# Varying a nanobody against a MarR-family regulator

The starting design is a nanobody whose three binding loops, CDR1, CDR2 and CDR3, rest on a mostly helical surface of its target, a MarR-family DNA-binding transcriptional regulator from Comamonadaceae. All structures and effects on binding described here are computed predictions, plausible but unmeasured.

Target sequence: MRHATDDEALHLGLALARAHARQQQRLEEHLGLWHGLALSDFLLLRVLAQSPEGRLATLPLAHALSVSPSALVRQLLPLEKTGLLIREAGTVRLRPVGRQLHGEAAQTVGAACAGAWRGVSMTEDIASALRSQLDAVACNAAGPAPRAWQS

Starting nanobody: EVQLVESGGGVVQPGRSLRLSCAASGFTLGVSVMHWVRQAPGKGLEWIGYINFKGKVNYNPSLKSLVTISRDDSTNTLYLQMNSLRAEDTAIYYCAKHNPANKSPIPIRPFLYWGKGTLVTVSS

Structure prediction before any mutation:
Amino acid sequence: MRHATDDEALHLGLALARAHARQQQRLEEHLGLWHGLALSDFLLLRVLAQSPEGRLATLPLAHALSVSPSALVRQLLPLEKTGLLIREAGTVRLRPVGRQLHGEAAQTVGAACAGAWRGVSMTEDIASALRSQLDAVACNAAGPAPRAWQS
Amino acid sequence: EVQLVESGGGVVQPGRSLRLSCAASGFTLGVSVMHWVRQAPGKGLEWIGYINFKGKVNYNPSLKSLVTISRDDSTNTLYLQMNSLRAEDTAIYYCAKHNPANKSPIPIRPFLYWGKGTLVTVSS
């Protein structure tokens, strides 16, 4: 019988929500303490740093961050003003100081993440499976809005 | 290459003030977390404080009233202002670029990049 599966989905969902809330708070605290940087800004810098030549078009960048194009522009303006990146005709490019800030902050984030897993046994197979399942759950959660009466 | 050069140390009378400088090259100092630490003769390292990208400074609580950390981004230079110096403030003073592997906000281990230090002697 699959009733334990329904209970498992509930318990896993709540455990995920708790772990996410605590990890997000921890990352915000460490980024704020050491770099004066919000987690959302760090993630934006990271997407650019992982892109070829530190460049990405605005729409793919908004998609990668799961934000609207208008929200992305509001986030980009202060980062451009501080010299971390520059906007160029539909693209965004990471500047050298932005790359340095990302590199330093990424090490802080890496240390905080490693600390969060302290005492947690994790084989490569288990870590890979966990990442895959979390990606699937995130994909399902992003499903389309109800539109049954409009079509 | 990353380099840090401290200067401004010397012999100074008790009660006086002194400003130390740390000239950085090979990286943008204002983007990094930068620390001041000191080591008195025969003692371990004592953390003084840090400054981050937004210019926020956190101090060792026992030294907070005696020191001010600042920087000049145009000259890539970090400063430590020390006031009302006492004999126990005699030490080698180092600036240091933060070690990202340090999981404590108060550094107690050598940083990835250190200067050679500048000696401050507080003596009558």
């Amino acid at each position: 019988m699959r009733h334990a599966t329904d209970d498992e989905a509930l318990h896993l969902g709540l455990a995920l929500a708790r772990a996410h809330a605590r990890q997000q708070q921890r990352l915000e605290e460490h980024l704020g303490l050491w770099h004066g940087l919000a987690l959302s800004d760090f993630l934006l810098l990271r997407v650019l740093a992982q892109s070829p030549e530190g460049r990405l078009a605005t729409l793919p960048l908004a998609h990668a961050l799961s934000v609207s194009p208008s929200a992305l522009v509001r986030q980009l303006l202060p980062l451009e003003k501080t010299g971390l990146l520059i906007r160029e005709a539909g693209t965004v490019r990471l500047r050298p100081v932005g790359r340095q800030l990302h590199g330093e902050a990424a090490q802080t984030v890496g240390a905080a993440c490693a600390g969060a897993w302290r005492g947690v046994s994790m084989t490569e197979d288990i870590a890979s499976a966990l990442r895959s399942q979390l990606d699937a759950v995130a994909c399902n959660a992003a499903g389309p809005a109800p539109r049954a009466w409009q079509s | 290459e990353v380099q840090l050069v401290e200067s401004g140390g010397g012999v100074v009378q008790p009660g006086r003030s002194l400003r130390l400088s740390c000239a950085a090259s090979g990286f943008t100092l204002g983007v990094s977390v930068m620390h001041w630490v000191r080591q008195a003769p025969g003692k371990g390292l004592e953390w003084i404080g840090y400054i981050n990208f937004k210019g926020k400074v956190n101090y060792n609580p026992s030294l907070k009233s005696l020191v001010t950390i600042s920087r000049d981004d145009s000259t890539n230079t970090l400063y430590l202002q020390m006031n009302s110096l006492r004999a126990e403030d005699t030490a080698i003073y180092y600036c240091a670029k933060h070690n990202p592997a340090n999981k404590s906000p108060i550094p107690i281990r050598p940083f990835l990049y250190w200067g050679k230090g500048t000696l401050v002697t507080v003596s009558s």

Residues are numbered sequentially along each chain, not by an antibody scheme. The target's Trp34 is surrounded by the binder's Val33, His35, Tyr50, His98 and Pro105. The binder's Thr28, Val31 and Ser32 lie along the target helix bearing Val97, Gln100, Leu101 and Glu104, and binder Lys97 forms a salt bridge with that glutamate.

## Trial 1: Position 52

Tyrosine in place of Asn52 appears detrimental to predicted binding. In CDR2, the asparagine hydrogen-bonds to the backbone of target Leu33. The variant cannot be placed reliably, but a bulky ring would plausibly struggle to reproduce that short polar link.

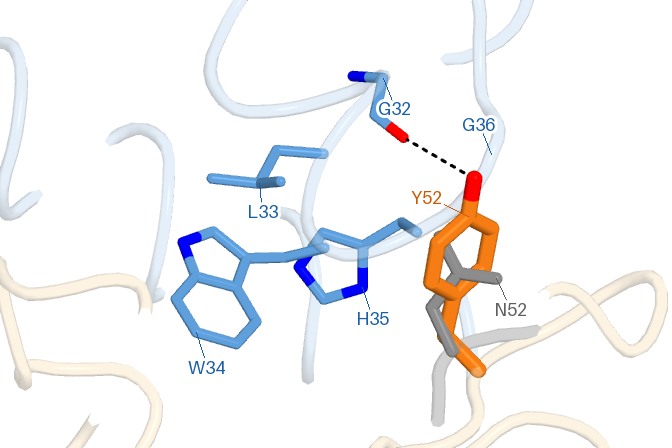
Tyrosine (orange) in place of Asn52 (gray), with target residues Gly32 through Gly36 in blue. These views use one predicted model apiece and draw its polar contacts as dashes; a bond that most other predictions lack is treated as absent in the text.

## Trial 2: Position 100

Incorporating threonine in place of Pro100 is expected to leave affinity about the same. This CDR3 proline rests against target Gln107, whereas threonine only grazes the target's Glu104, Gln107 and Thr108. Exchanging one small side chain for another seems to matter little, and proline stays.

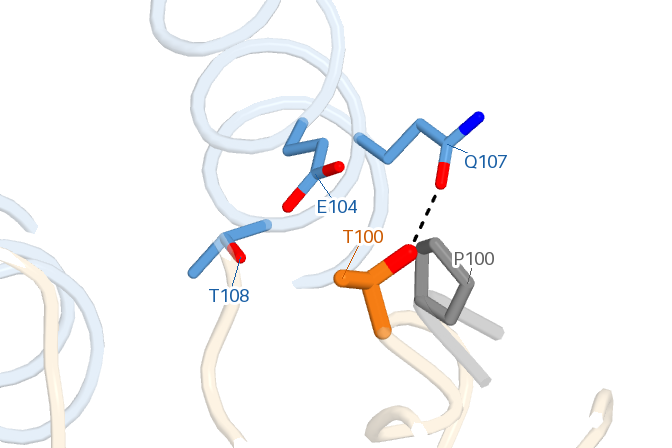
Threonine in place of Pro100, with target Glu104, Gln107 and Thr108.

## Trial 3: Position 33

The binder receives tryptophan in place of Val33. What follows for predicted binding is severe impairment. The CDR1 valine sits against target Trp34, among several other binder side chains. No dependable pose emerges for the variant, possibly because this crowded spot cannot hold a second large ring.

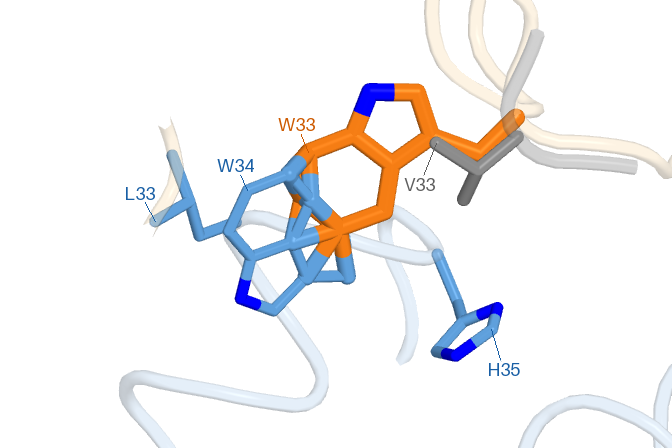
Tryptophan in place of Val33, with target Leu33, Trp34 and His35.

## Trial 4: Position 27

Histidine in place of Phe27 appears harmful to modelled binding. This CDR1 phenylalanine only brushes target Gln100, and the variant's placement is uncertain, so the contacts do not explain the loss.

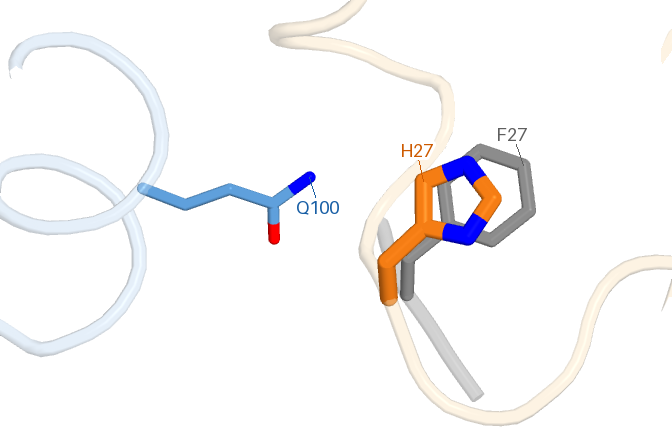
Histidine in place of Phe27, with target Gln100.

## Trial 5: Position 27

Incorporating asparagine in place of Phe27 is predicted to reduce affinity greatly. Again there is little target contact to lose and no trustworthy new pose. One inference fits both mutations: the hydrophobic ring supports the shape of CDR1, a job that polar histidine does poorly and ringless asparagine does worse. The starting design remains the best design so far.

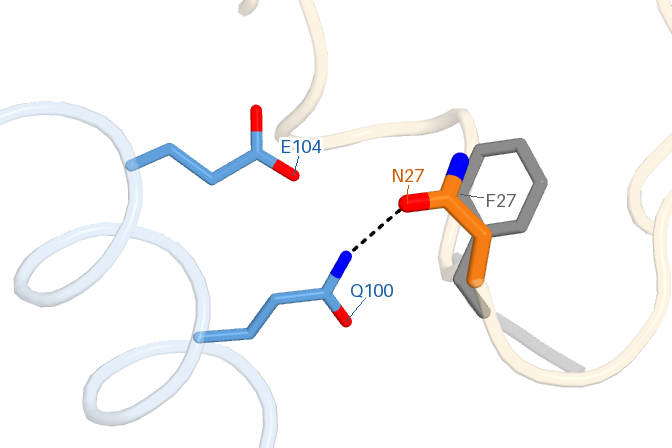
Asparagine in place of Phe27, with target Gln100 and Glu104.

## Trial 6: Position 28

The binder takes leucine in place of Thr28, and the computed result is weaker binding. In CDR1, threonine leans on target Val97 and hydrogen-bonds through its backbone to target Gln100. The larger leucine may disturb this arrangement, though its pose is too uncertain to tell.

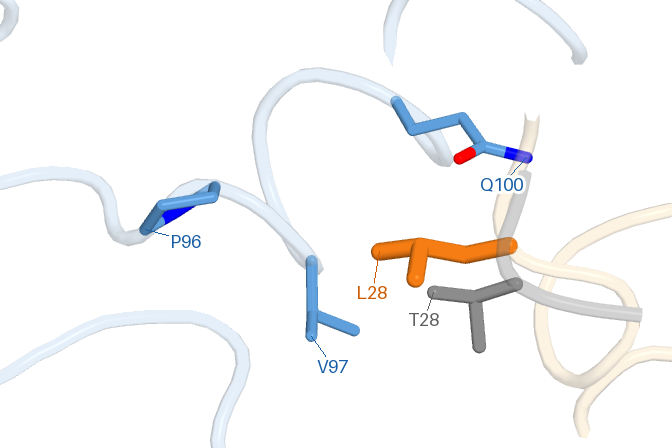
Leucine in place of Thr28, with target Pro96, Val97 and Gln100.

## Trial 7: Position 53

Tryptophan in place of Phe53 appears beneficial to predicted binding. The CDR2 phenylalanine lies against target Leu84 and Leu101. Tryptophan keeps both contacts, extends to the target's His35, Leu37 and Thr82, and hydrogen-bonds to the backbone of that histidine. Its broad ring and NH group probably suit a patch where hydrophobic side chains adjoin exposed backbone.

Elsewhere, binder Thr28 leaves target Val97 and trades its backbone hydrogen bond to target Gln100 for a side-chain one, while binder Ser32 loses its bond to the same glutamine. This variant becomes the best design so far.

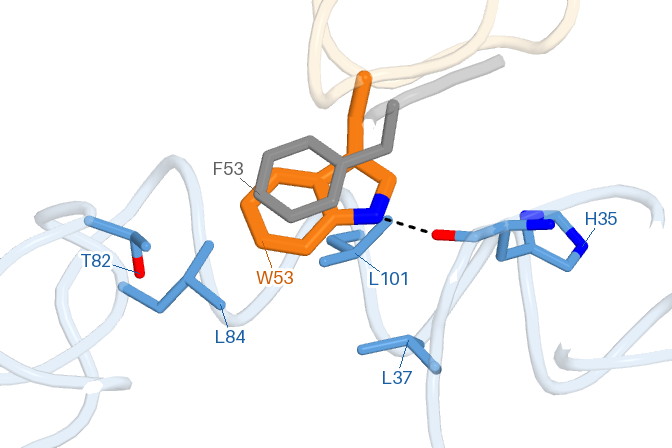
Tryptophan in place of Phe53, with target His35, Leu37, Thr82, Leu84 and Leu101.

## Trial 8: Positions 53, 101 and 102

Incorporating arginine in place of Trp53, glycine in place of Ala101 and serine in place of Asn102 is predicted to boost affinity. Arginine keeps only target His35 and Leu101 among tryptophan's packing partners, but hydrogen-bonds to the target backbone at both His35 and Gly36. In CDR3, alanine grazes target Ala111, and glycine also skims target Gln107 and Thr108. Serine gives up asparagine's faint contact with target Trp34.

The binder's Thr28 and Ser32 recover their original contacts, while its His35 leaves target Trp34 and its Tyr50 loses a hydrogen bond to the backbone of target Leu33. No single mutation can be credited, and all three carry forward.

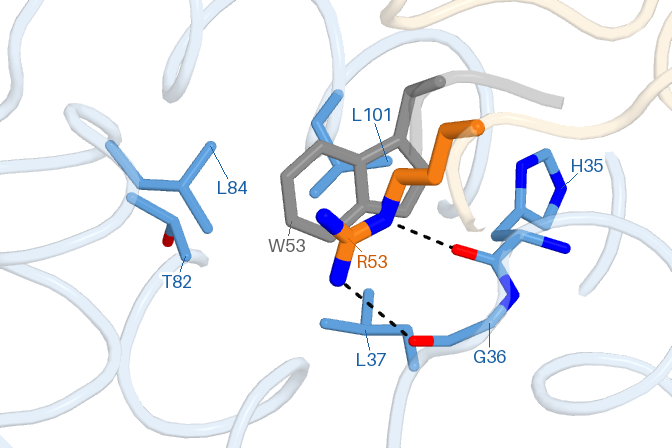
Arginine in place of Trp53, with target His35, Gly36, Leu37, Thr82, Leu84 and Leu101.

## Trial 9: Position 53

The binder receives phenylalanine in place of Arg53. The expected consequence for binding is impairment. The ring meets target Leu84 and Leu101, and binder Tyr50 and Asn52 regain hydrogen bonds to the backbone of target Leu33, but arginine's bonds to target His35 and Gly36 disappear. With binder Gly101 and Ser102 held constant, arginine thus outranks phenylalanine, probably through those bonds.

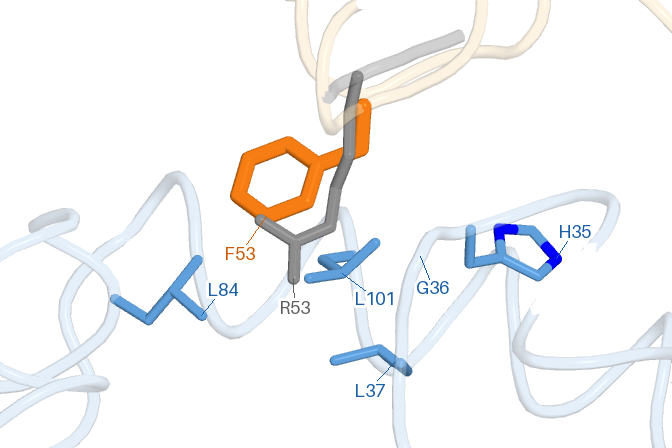
Phenylalanine in place of Arg53, with target His35, Gly36, Leu37, Leu84 and Leu101.

## Trial 10: Position 53

Lysine in place of Arg53 appears highly detrimental to computed binding. The variant has no reliable pose. Lysine keeps the positive charge, so charge alone seems insufficient. Arginine's flat guanidinium group spreads out its hydrogen-bond donors, which may let it bridge the backbone of target His35 and Gly36.

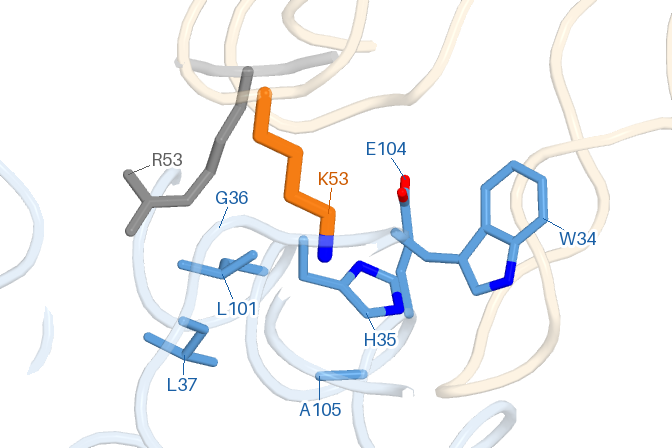
Lysine in place of Arg53, overlaid on the earlier design's pose, with target Trp34 through Leu37, Leu101, Glu104 and Ala105.

## Trial 11: Position 53

Incorporating leucine in place of Arg53 is expected to reduce affinity sharply. Its placement is unresolved, but a leucine side chain offers neither arginine's hydrogen bonds nor a flat aromatic face. The site seems to want more than hydrophobicity, and arginine stays.

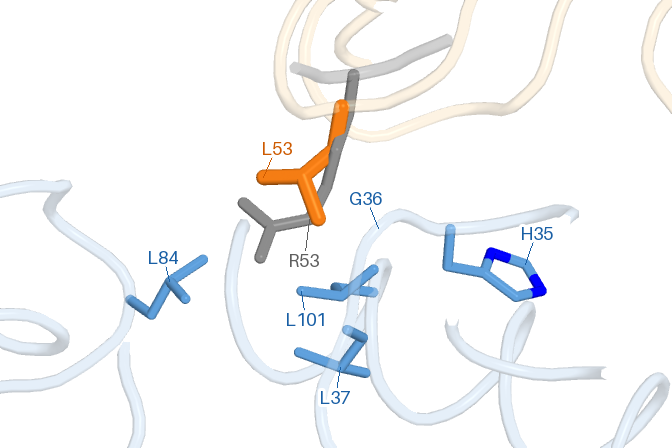
Leucine in place of Arg53, with target His35, Gly36, Leu37, Leu84 and Leu101.

## Trial 12: Position 100

The binder takes tyrosine in place of Pro100. What follows for predicted binding is enhancement. In the best design so far, proline touches target Glu104 and Gln107. Tyrosine retains both, reaches target Trp34 and His35, and hydrogen-bonds to the glutamate. Its long ring apparently spans a gap that proline and threonine cannot. The mutation carries forward.

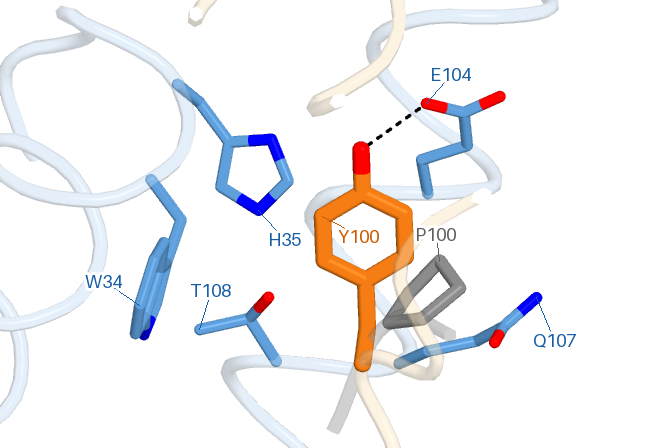
Tyrosine in place of Pro100, with target Trp34, His35, Glu104, Gln107 and Thr108.

## Trial 13: Positions 31, 33 and 50

Together, tryptophan in place of Val31, glutamine in place of Val33 and phenylalanine in place of Tyr50 appear very damaging to modelled binding. Binder Val31 nestles among target Val97, Gln100 and Leu101, while binder Val33 and Tyr50 flank target Trp34. Added bulk or polarity may spoil these fits, but the variant has no convincing pose and the mutations' effects cannot be separated.

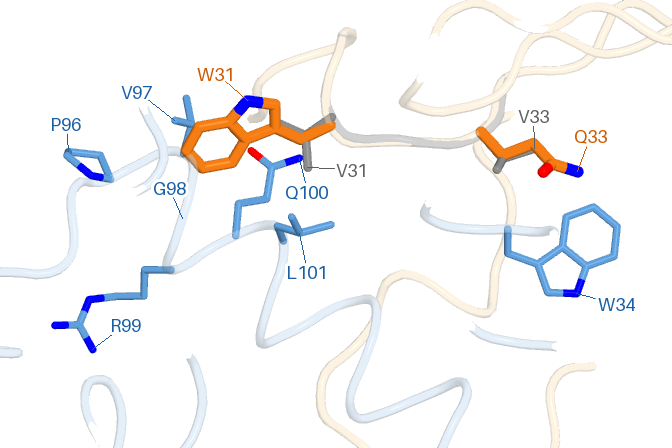
Tryptophan in place of Val31 and glutamine in place of Val33, overlaid on the earlier design's pose, with target Trp34 and Pro96 through Leu101.

## Trial 14: Positions 28, 31 and 53

Incorporating tryptophan in place of Thr28, methionine in place of Val31 and threonine in place of Arg53 is predicted to lower affinity drastically. The first two enlarge side chains facing target Val97 and Gln100, and the third removes the arginine that holds the target backbone. Any of them could contribute, and the new contacts cannot be read with confidence.

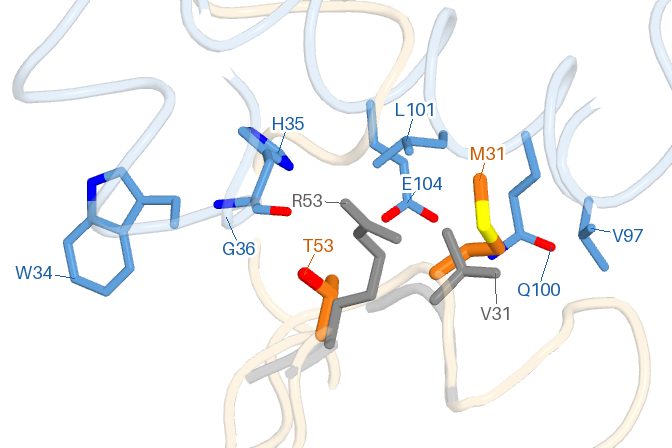
Methionine in place of Val31 and threonine in place of Arg53, overlaid on the earlier design's pose, with target Trp34 through Gly36, Val97, Gln100, Leu101 and Glu104.

## Trial 15: Positions 28, 100 and 111

The binder receives isoleucine in place of Thr28, proline in place of Tyr100 and asparagine in place of Phe111. The computed result is weaker binding. Isoleucine keeps threonine's contacts and adds target Pro96. Proline gives up tyrosine's packing with target Trp34 and His35 and its hydrogen bond to target Glu104. Neither residue at CDR3 position 111 touches the target consistently. Trial 12 suggests that losing tyrosine matters, though the other mutations may too.

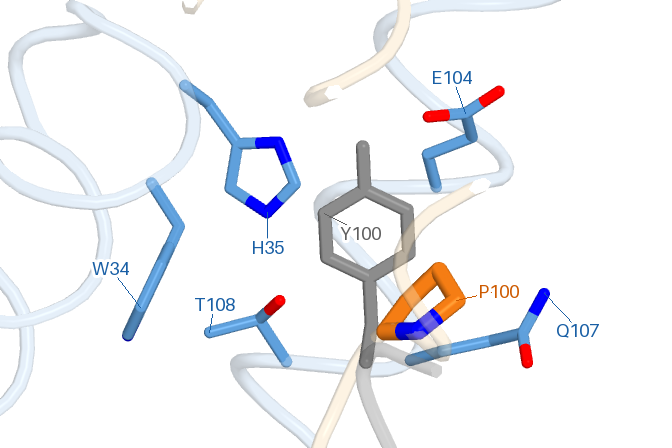
Proline in place of Tyr100, with target Trp34, His35, Glu104, Gln107 and Thr108.

## Trial 16: Positions 50, 53 and 103

Together, leucine in place of Tyr50, threonine in place of Arg53 and isoleucine in place of Lys103 appear severely detrimental to predicted binding. Leucine only skims target Trp34, where tyrosine packs against it. Threonine brushes target Trp34, His35 and Gly36 without arginine's hydrogen bonds, and binder Lys54 comes away from that glycine. Isoleucine makes no lasting target contact but removes a CDR3 positive charge near target Arg118. Any relief from repulsion is apparently outweighed, and none of these mutations is kept.

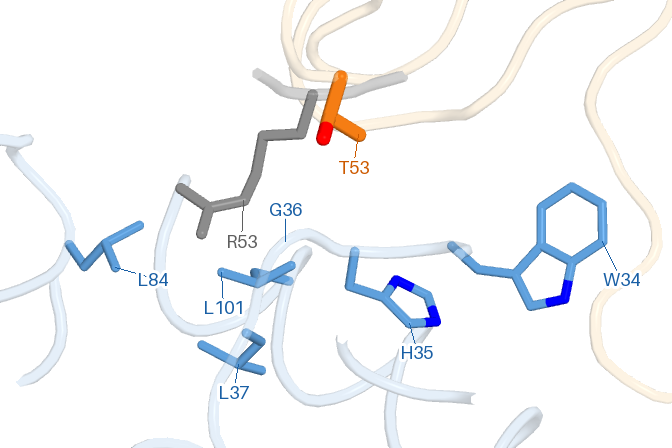
Threonine in place of Arg53, with target Trp34 through Leu37, Leu84 and Leu101.

## What this target wants from a binder

The best design overall comes from trial 12 and carries Arg53, Tyr100, Gly101 and Ser102. Its interface is modelled with confidence, and it is predicted to bind far better than the starting design.

Final nanobody: EVQLVESGGGVVQPGRSLRLSCAASGFTLGVSVMHWVRQAPGKGLEWIGYINRKGKVNYNPSLKSLVTISRDDSTNTLYLQMNSLRAEDTAIYYCAKHNYGSKSPIPIRPFLYWGKGTLVTVSS

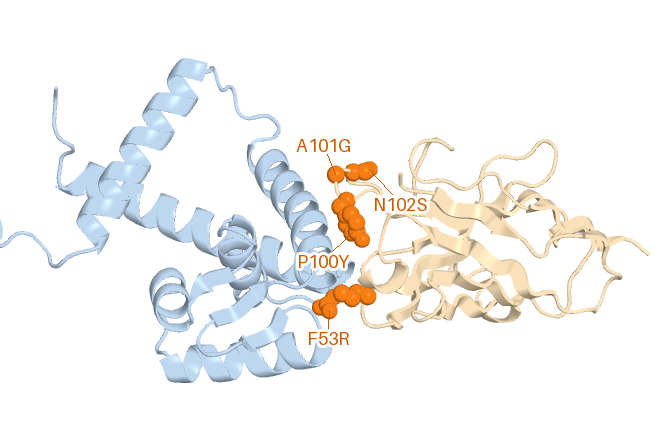
The final complex, with the target pale blue, the binder pale orange and side chains that differ from the start as orange spheres.

The predictions favor a binder that surrounds target Trp34 while gripping the target helix from Val97 to Gln107. The binder's Val33, Tyr50, His98 and Pro105 do the first job, and its Thr28, Val31, Ser32 and Lys97 do the second. At binder position 100, the preference is for tyrosine, which reaches both surfaces and hydrogen-bonds to target Glu104. At binder position 53, it is for a large side chain with a flat hydrogen-bond donor group that can meet the target backbone: arginine and tryptophan each outrank phenylalanine.

On the binder, the predictions argue against lysine or leucine at 53, large rings at 33 and 52, leucine at 28, and polar replacements for Phe27, even though that residue hardly meets the target. Val31 and Tyr50 are varied only alongside other mutations, so the case for keeping them rests mainly on their modelled contacts.